Side-chain replacements in a nanobody against a Parabacteroides RelE/StbE family toxin

The target was a RelE/StbE family addiction module toxin from Parabacteroides, possibly one domain of the full protein, and the binder was a 119-residue nanobody. All structures and binding effects described here were computed, and none was observed in an experiment.

Target sequence: MVKLVWTTCARKQLKNIKQYYKEMASEKVAMSIILQIQQTAQLLTDQPCLGKLEPALINEPEGFRSIIEGNYKIVYWVEKNTIRIVTVFDTRQAPDKLKNLFNL

Starting design: QVQLVESGGGLVQAGGSLRLSCGASGTTSSITRVGWYRQASGKQRELVASINNYDNTIYADSVKGRFTISRDNAKNTVYLQMNSLKPEDTAVYYCKAETYLDGRQRTYWGQGTQVTVSS

Backbone model:
């Protein structure tokens, strides 16, 4: 049975995304955006390798993968029967910023 | 509640095309995502393609470039255009809808439609 785990970093990024859309649009829109990100991540429990290997992290031994929801990249890796969501990255940022989140 | 009816399956020669339809009825405004899944005999059901309310599409690697998912909200219908079909695509194809209403998330499945690709 495949589990989905959101790291502290990923949960903080979801909170920040929610706050952004709450301020820029409404509570309803913010909740809808968060739901879509969560539902897209949930697809990974059906097929863990749906995401492509993440180019910015290709040299890392974990084998980081990503899947896209709107402007957001959901970055994860697979540890046995666990999908670990490590970040939700705004793709409008430069790719170096993704490396920086991993101290690379 | 949501009811889903698949149609458009059938027998086709390799290299051919089919278009599957997933017609939705009931409280369709609560649908947040529709996916196509398939199950070949003796295998686990697998995701083929998914589309959400923001038109974000996701495809399994095995169908990328050959299959296209799309939505017609006026008809409450989601389509799967399947081109360049291969015998490996033979399966029962299922439509799945995810809904969100008043804080509750639910899942609905169609009955399935058979697709058979002959060599």
């Amino acid at each position: 049975m495949v589990k989905l785990v959101w790291t502290t970093c990923a949960r903080k990024q979801l909170k920040n995304i929610k706050q952004y859309y709450k301020e820029m649009a409404s509570e309803k829109v913010a909740m809808s955006i968060i739901l879509q990100i969560q539902q897209t991540a949930q697809l990974l429990t059906d097929q863990p390798c749906l995401g492509k290997l993440e180019p910015a992290l290709i040299n890392e031994p974990e084998g980081f993968r990503s899947i896209i929801e709107g402007n957001y990249k959901i970055v994860y890796w697979v540890e046995k029967n666990t999908i670990r969501i490590v970040t939700v990255f705004d793709t409008r940022q430069a790719p170096d910023k993704l490396k920086n989140l991993f101290n690379l | 509640q949501v009811q889903l009816v698949e149609s458009g399956g059938g027998l086709v020669q390799a290299g051919g095309s089919l278009r599957l339809s997933c017609g939705a009825s009931g409280t369709t405004s609560s649908i947040t995502r529709v996916g196509w899944y398939r199950q070949a005999s003796g295998k686990q059901r697998e995701l083929v393609a998914s589309i959400n309310n923001y038109d974000n599409t996701i495809y399994a690697d095995s169908v990328k470039g050959r299959f296209t998912i799309s939505r017609d909200n006026a008809k409450n219908t989601v389509y799967l255009q399947m081109n360049s079909l291969k015998p490996e695509d033979t399966a029962v194809y299922y439509c799945k809808a995810e809904t969100y209403l008043d804080g509750r998330q639910r899942t609905y499945w169609g009955q399935g439609t058979q697709v058979t690709v002959s060599s």

Residues are numbered sequentially along each chain, without an antibody numbering scheme. The starting design sat across a target helix carrying S32, L35, Q36, Q39, T40 and L43, and reached a strand carrying I67, I68 and E69. The binder's CDR1 and CDR2 spanned these two elements, while its CDR3 rested against target L35. Binder framework residues Y37 and L47 met the target around D46, Q47 and L50. This design served as the current lead, and each step made one replacement in whichever design held that place.

The first step was Y100I in CDR3. According to the prediction, it made the binder worse at holding the target. The tyrosine had packed against target L35, whereas the isoleucine variant could not be placed reliably. A shorter, branched side chain may have reached that leucine poorly. Y100 was kept.

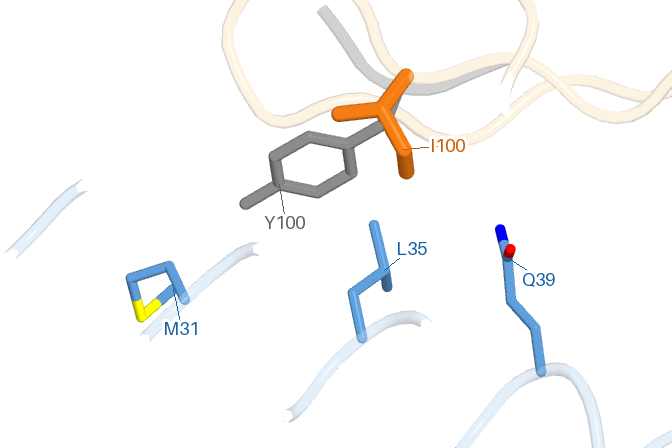
Y100I beside target M31, L35 and Q39, with the old side chain gray, the new one orange and target residues blue, as in every close-up. The close-ups each come from a single predicted structure, whose polar contacts are dashed; the text follows the consensus of the predictions, so the two can differ.

T32S, in CDR1, weakened predicted binding and was dropped. Both threonine and serine hydrogen-bonded to target Q39, so the contacts did not explain the loss. Threonine's extra methyl group may have helped fill space or steady the loop.

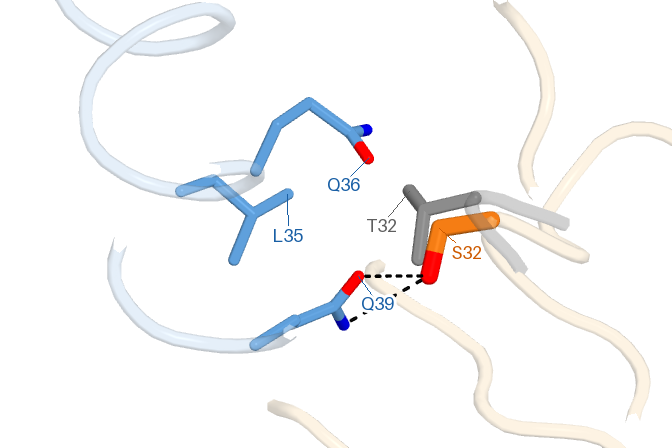
T32S with target L35, Q36 and Q39.

For modelled binding, N56H in CDR2 was very harmful. The asparagine had hydrogen-bonded to target E69 and the backbone of I68, and had also packed against E69. Histidine gave no dependable arrangement of the complex. It can form hydrogen bonds too, but its ring probably could not match the geometry of the small amide beside the strand. N56 stayed.

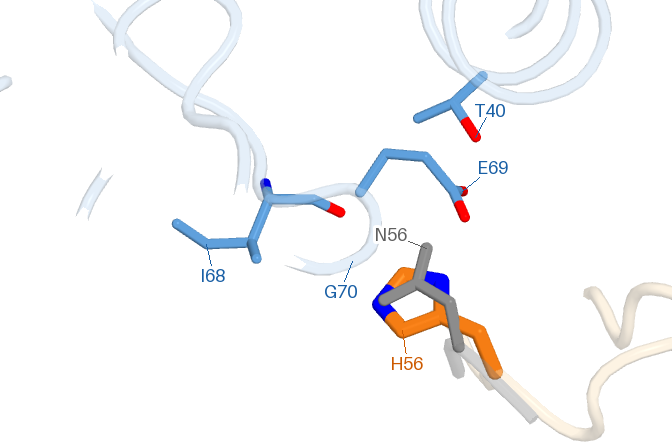
N56H with target T40, I68, E69 and G70.

Y100M left the binder about as good at holding the target, by the prediction. Methionine packed against target L35 as tyrosine had. Together with the isoleucine result, this suggested that the contact needed nonpolar reach more than an aromatic ring. The current lead retained tyrosine.

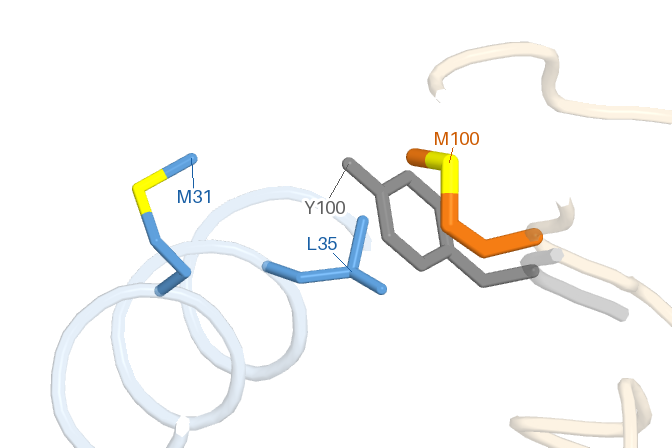
Y100M with target M31 and L35.

S50L, in CDR2, weakened computed binding and was set aside. The serine had only grazed target L43, and the leucine variant had no trustworthy placement. Two leucines can pack well together, but there may have been too little room here for the larger side chain.

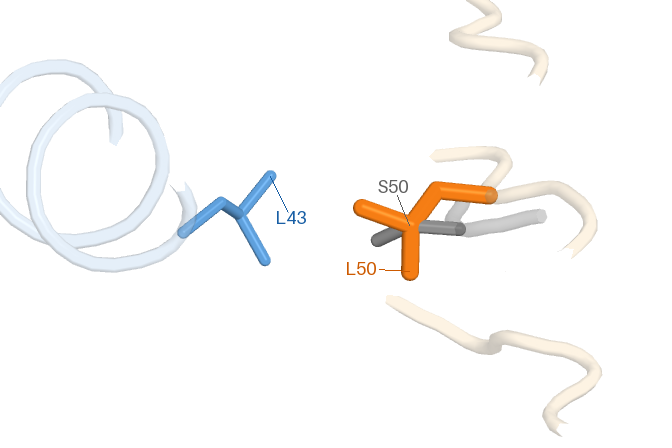
S50L beside target L43.

The next step, R33M in CDR1, was predicted to be very harmful to binding. The arginine had lain against target Q39 and L43, hydrogen-bonded to T40 and formed a salt bridge with E69, linking the helix to the strand. With methionine, the position of the binder became uncertain. Methionine offers a long nonpolar chain without charge or hydrogen-bond donors, which suggested that packing alone was insufficient. R33 remained.

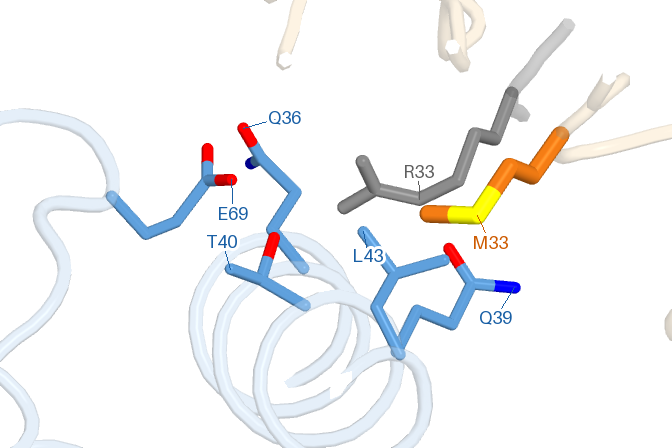
R33M with target Q36, Q39, T40, L43 and E69.

According to the prediction, R33K made the binder much worse at holding the target, and it was discarded. Lysine preserved the positive charge, yet no reliable complex emerged to show it taking over the bonds to target T40 and E69. Arginine's longer reach and flat guanidinium group, which donates hydrogen bonds in several directions, probably mattered as well as its charge.

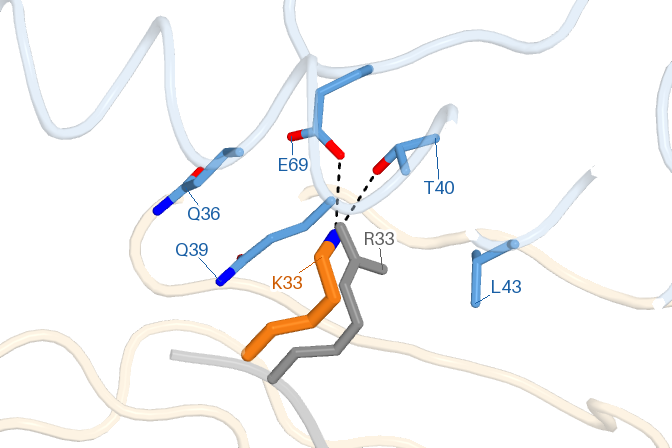
R33K with target Q36, Q39, T40, L43 and E69.

I58N, in CDR2, weakened predicted binding. Isoleucine had packed against target L50 and I67. Asparagine lay against L43 and L50 instead, and the backbone hydrogen bond between binder L47 and target Q47 disappeared. A polar amide seemed a poor match for this nonpolar patch, and I58 was retained.

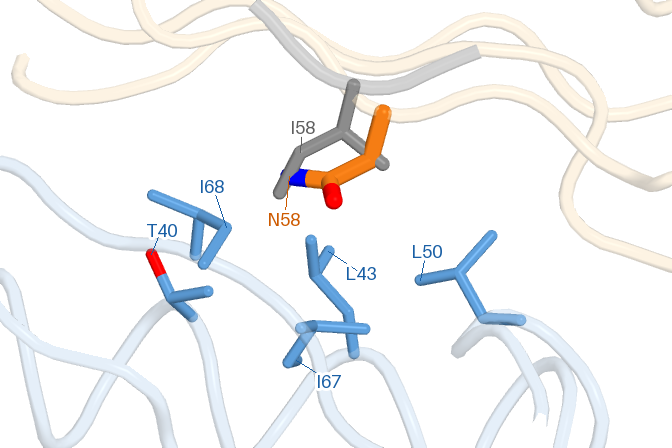
I58N with target T40, L43, L50, I67 and I68.

For computed binding, R33W was severely harmful. The variant had no credible position on the target. Tryptophan offers a broad packing surface, but it could not replace arginine's salt bridge to target E69 and may have been too bulky for the site. The current lead was unchanged.

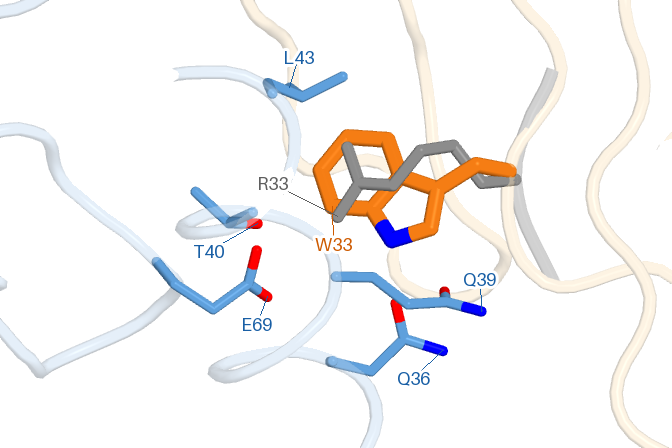
R33W, overlaid on the earlier design's pose, with target Q36, Q39, T40, L43 and E69.

N56F was predicted to make the binder far worse at holding the target and was not adopted. Its contacts could not be established with any certainty. Phenylalanine's side chain cannot make asparagine's hydrogen bonds to target E69 and the I68 backbone. As with histidine, a ring appeared ill suited to this polar spot.

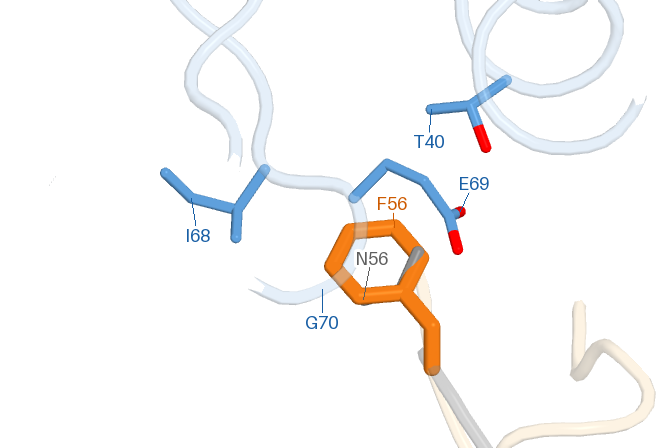
N56F, overlaid on the earlier design's pose, with target T40, I68, E69 and G70.

K96R, at the base of CDR3, left modelled binding essentially unchanged. Lysine had made only marginal contact with target D46, while arginine formed a salt bridge with it. The new pairing brought no clear benefit, perhaps because charged groups give up favorable contact with water in order to pair. K96 stayed.

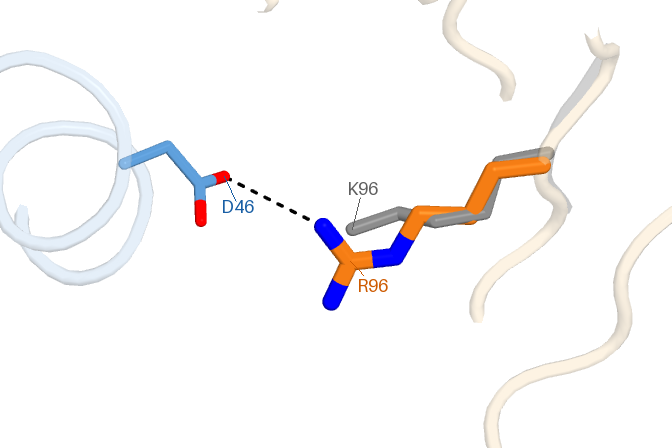
K96R beside target D46.

For predicted binding, E98W in CDR3 was beneficial. Glutamate had just brushed target Q39, whereas tryptophan packed against both Q39 and L43. Binder Q105 also gained a hydrogen bond to Q39. The gain plausibly came from exchanging a little-used charge for a broad ring that covered the side of the helix. This variant became the current lead, and W98 was carried forward.

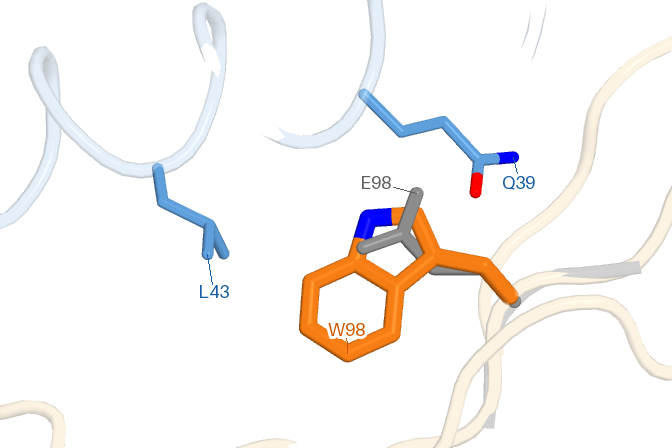
E98W with target Q39 and L43.

According to the prediction, N52S in CDR2 made the binder much worse at holding the target. Asparagine had hydrogen-bonded to target Q36 and E69 and packed against Q36, but the shorter serine scarcely reached either. Binder R33 and N53 picked up hydrogen bonds to Q36, while R33 lost its packing against target L43 and binder Y54 lost its contact with target I33. The new bonds apparently could not make up for an amide bridging helix and strand, so N52 was kept.

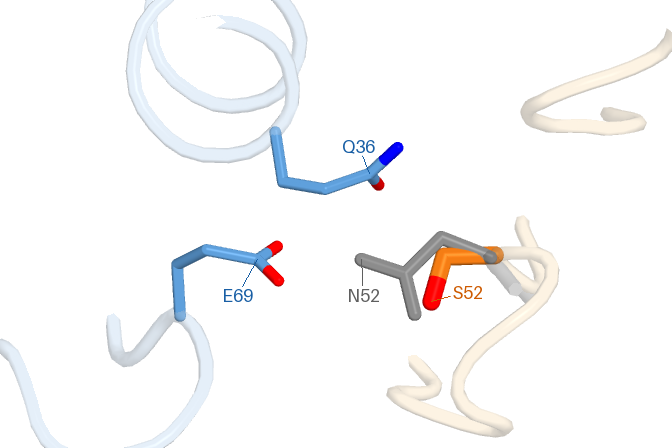
N52S with target Q36 and E69.

Y54D, also in CDR2, weakened computed binding and was dropped. In the current lead, tyrosine hydrogen-bonded to target S32 and packed against I33 and Q36. Aspartate kept only a faint contact with Q36, and binder N56 no longer packed against target E69. A short, charged side chain was probably unable to cover this partly nonpolar stretch of helix.

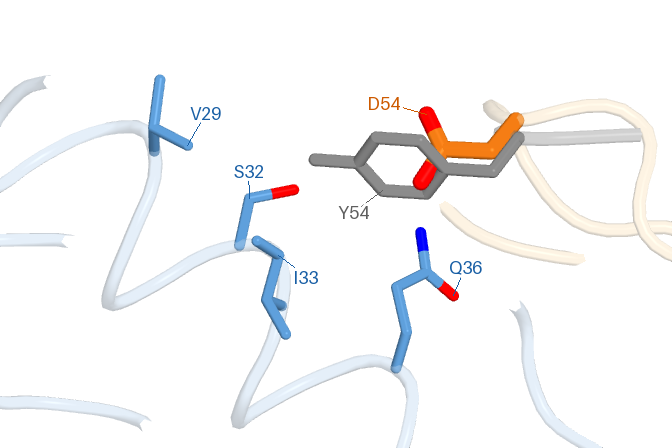
Y54D with target V29, S32, I33 and Q36.

For modelled binding, T32Q was harmful. Threonine's hydrogen bond to target Q39 gave way to a glutamine bond to Q36, and binder R33 lost its packing against target L43. The longer side chain may have disturbed the seating of CDR1. With serine also predicted to be poorer, threonine's compact, branched shape seemed to matter, and it stayed.

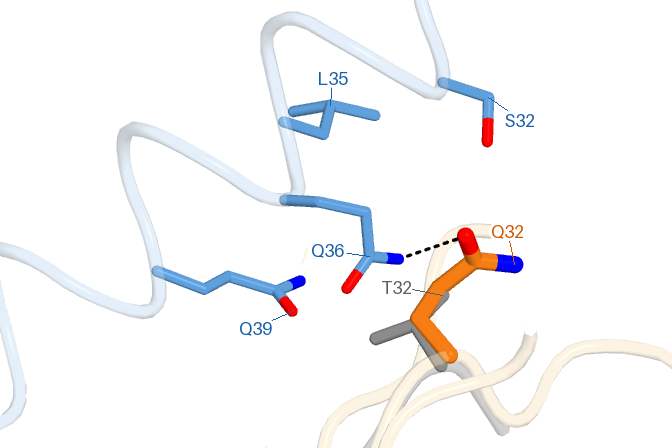
T32Q with target S32, L35, Q36 and Q39.

R33Y made the binder far worse at holding the target in the prediction, and left its placement unresolved. Tyrosine has a hydroxyl group but no positive charge to pair with target E69. Along with methionine, lysine and tryptophan, it pointed to a need for arginine's combination of charge, length and hydrogen bonding. The current lead kept R33.

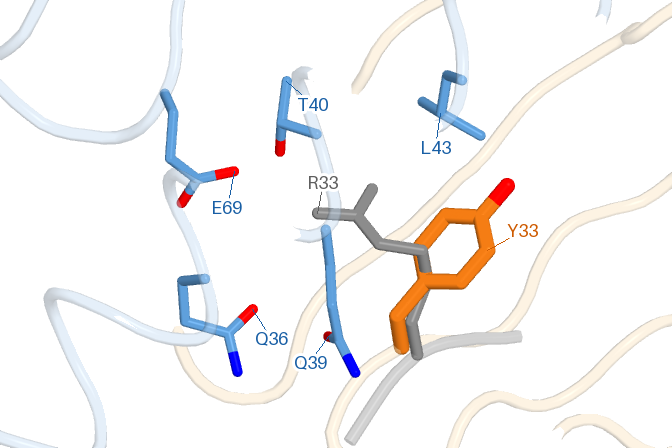
R33Y with target Q36, Q39, T40, L43 and E69.

Y54L strengthened predicted binding. Leucine gave up tyrosine's hydrogen bond to target S32 but still packed against I33 and Q36, and binder R33 and N53 gained hydrogen bonds to Q36. There were losses too: R33 stopped packing against target Q39 and L43, and binder Y37 lost its hydrogen bond to target D46. Leucine may have let CDR2 settle more closely around Q36 while keeping the nonpolar cover that aspartate lacked. The variant, carrying L54 and W98, became the current lead.

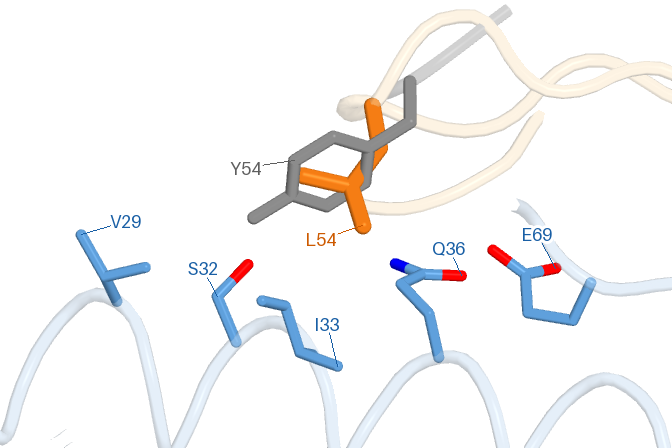
Y54L with target V29, S32, I33, Q36 and E69.

I58N was tried again in this new background and was predicted to be harmful to binding. Isoleucine had packed against target T40, L50 and I67, while asparagine lay against L43 and I67 and hydrogen-bonded to the I68 backbone. Binder R33 regained its packing against target Q39 and L43, and binder Y37 its bond to target D46, but binder L54 lost contact with target I33. The added hydrogen bonds apparently did not repay the loss of nonpolar packing. I58 stayed.

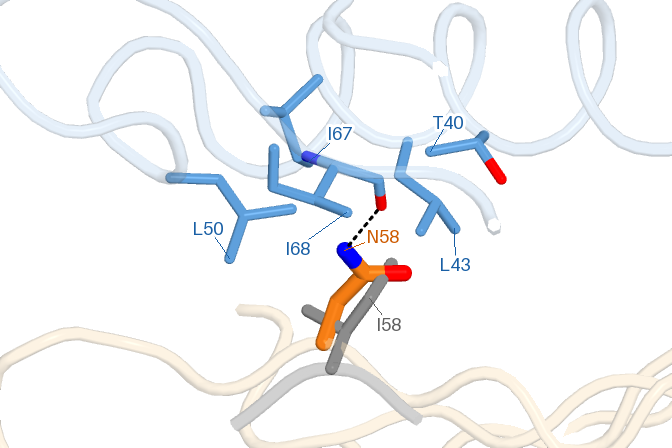
I58N with target T40, L43, L50, I67 and I68.

According to the prediction, I58V made the binder no better or worse at holding the target. Valine kept the packing against target L50 and I67 and exchanged T40 for L43, while binder R33 regained contact with target Q39. Unlike asparagine, it preserved the branched, nonpolar character of the position, which probably explained the tolerance. The current lead was unchanged.

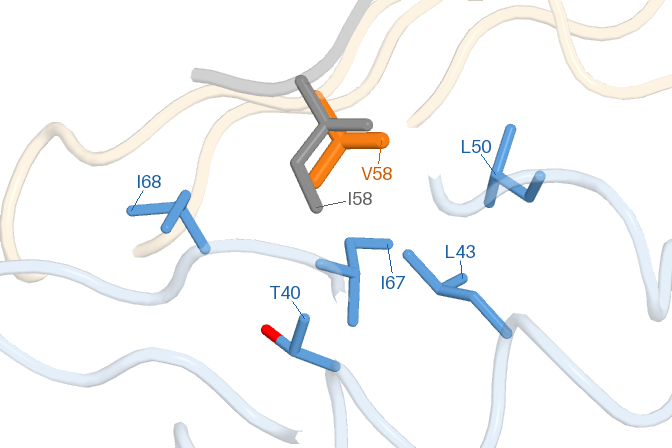
I58V with target T40, L43, L50, I67 and I68.

The best design overall carried E98W and Y54L. Its predicted binding was far better than that of the starting design, although the modelled interface was only moderately certain.

Final design: QVQLVESGGGLVQAGGSLRLSCGASGTTSSITRVGWYRQASGKQRELVASINNLDNTIYADSVKGRFTISRDNAKNTVYLQMNSLKPEDTAVYYCKAWTYLDGRQRTYWGQGTQVTVSS

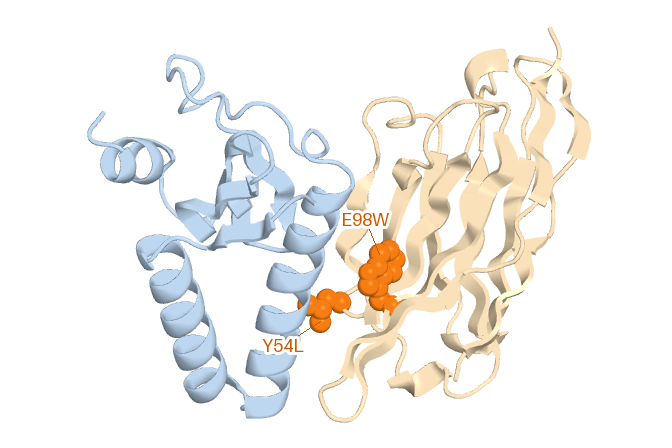
The whole final complex, with the target pale blue, the binder pale orange and the side chains that differ from the start shown as orange spheres.

For this target, the predictions favored a precise polar center with nonpolar packing around it. In the center, binder R33 bonded to target Q36, T40 and E69, binder N52 bridged Q36 and E69, and binder N56 also bonded to E69. Every replacement tried at these positions carried a large predicted cost, so arginine and the two asparagines appeared best left in place. Threonine at binder position 32, bonded to target Q39, was preferred to both a smaller and a longer polar side chain.

Around that center, the predictions favored tryptophan at binder position 98 against target L43, leucine at 54 against I33 and Q36, isoleucine or valine at 58 against L50 and I67, and tyrosine or methionine at 100 against L35. They argued against rings at 33 or 56, shortening 52, leucine at 50, aspartate at 54, asparagine at 58 and isoleucine at 100. An extra salt bridge or hydrogen bond did not by itself ensure better predicted binding, and both gains came from nonpolar side chains that fitted against the target helix.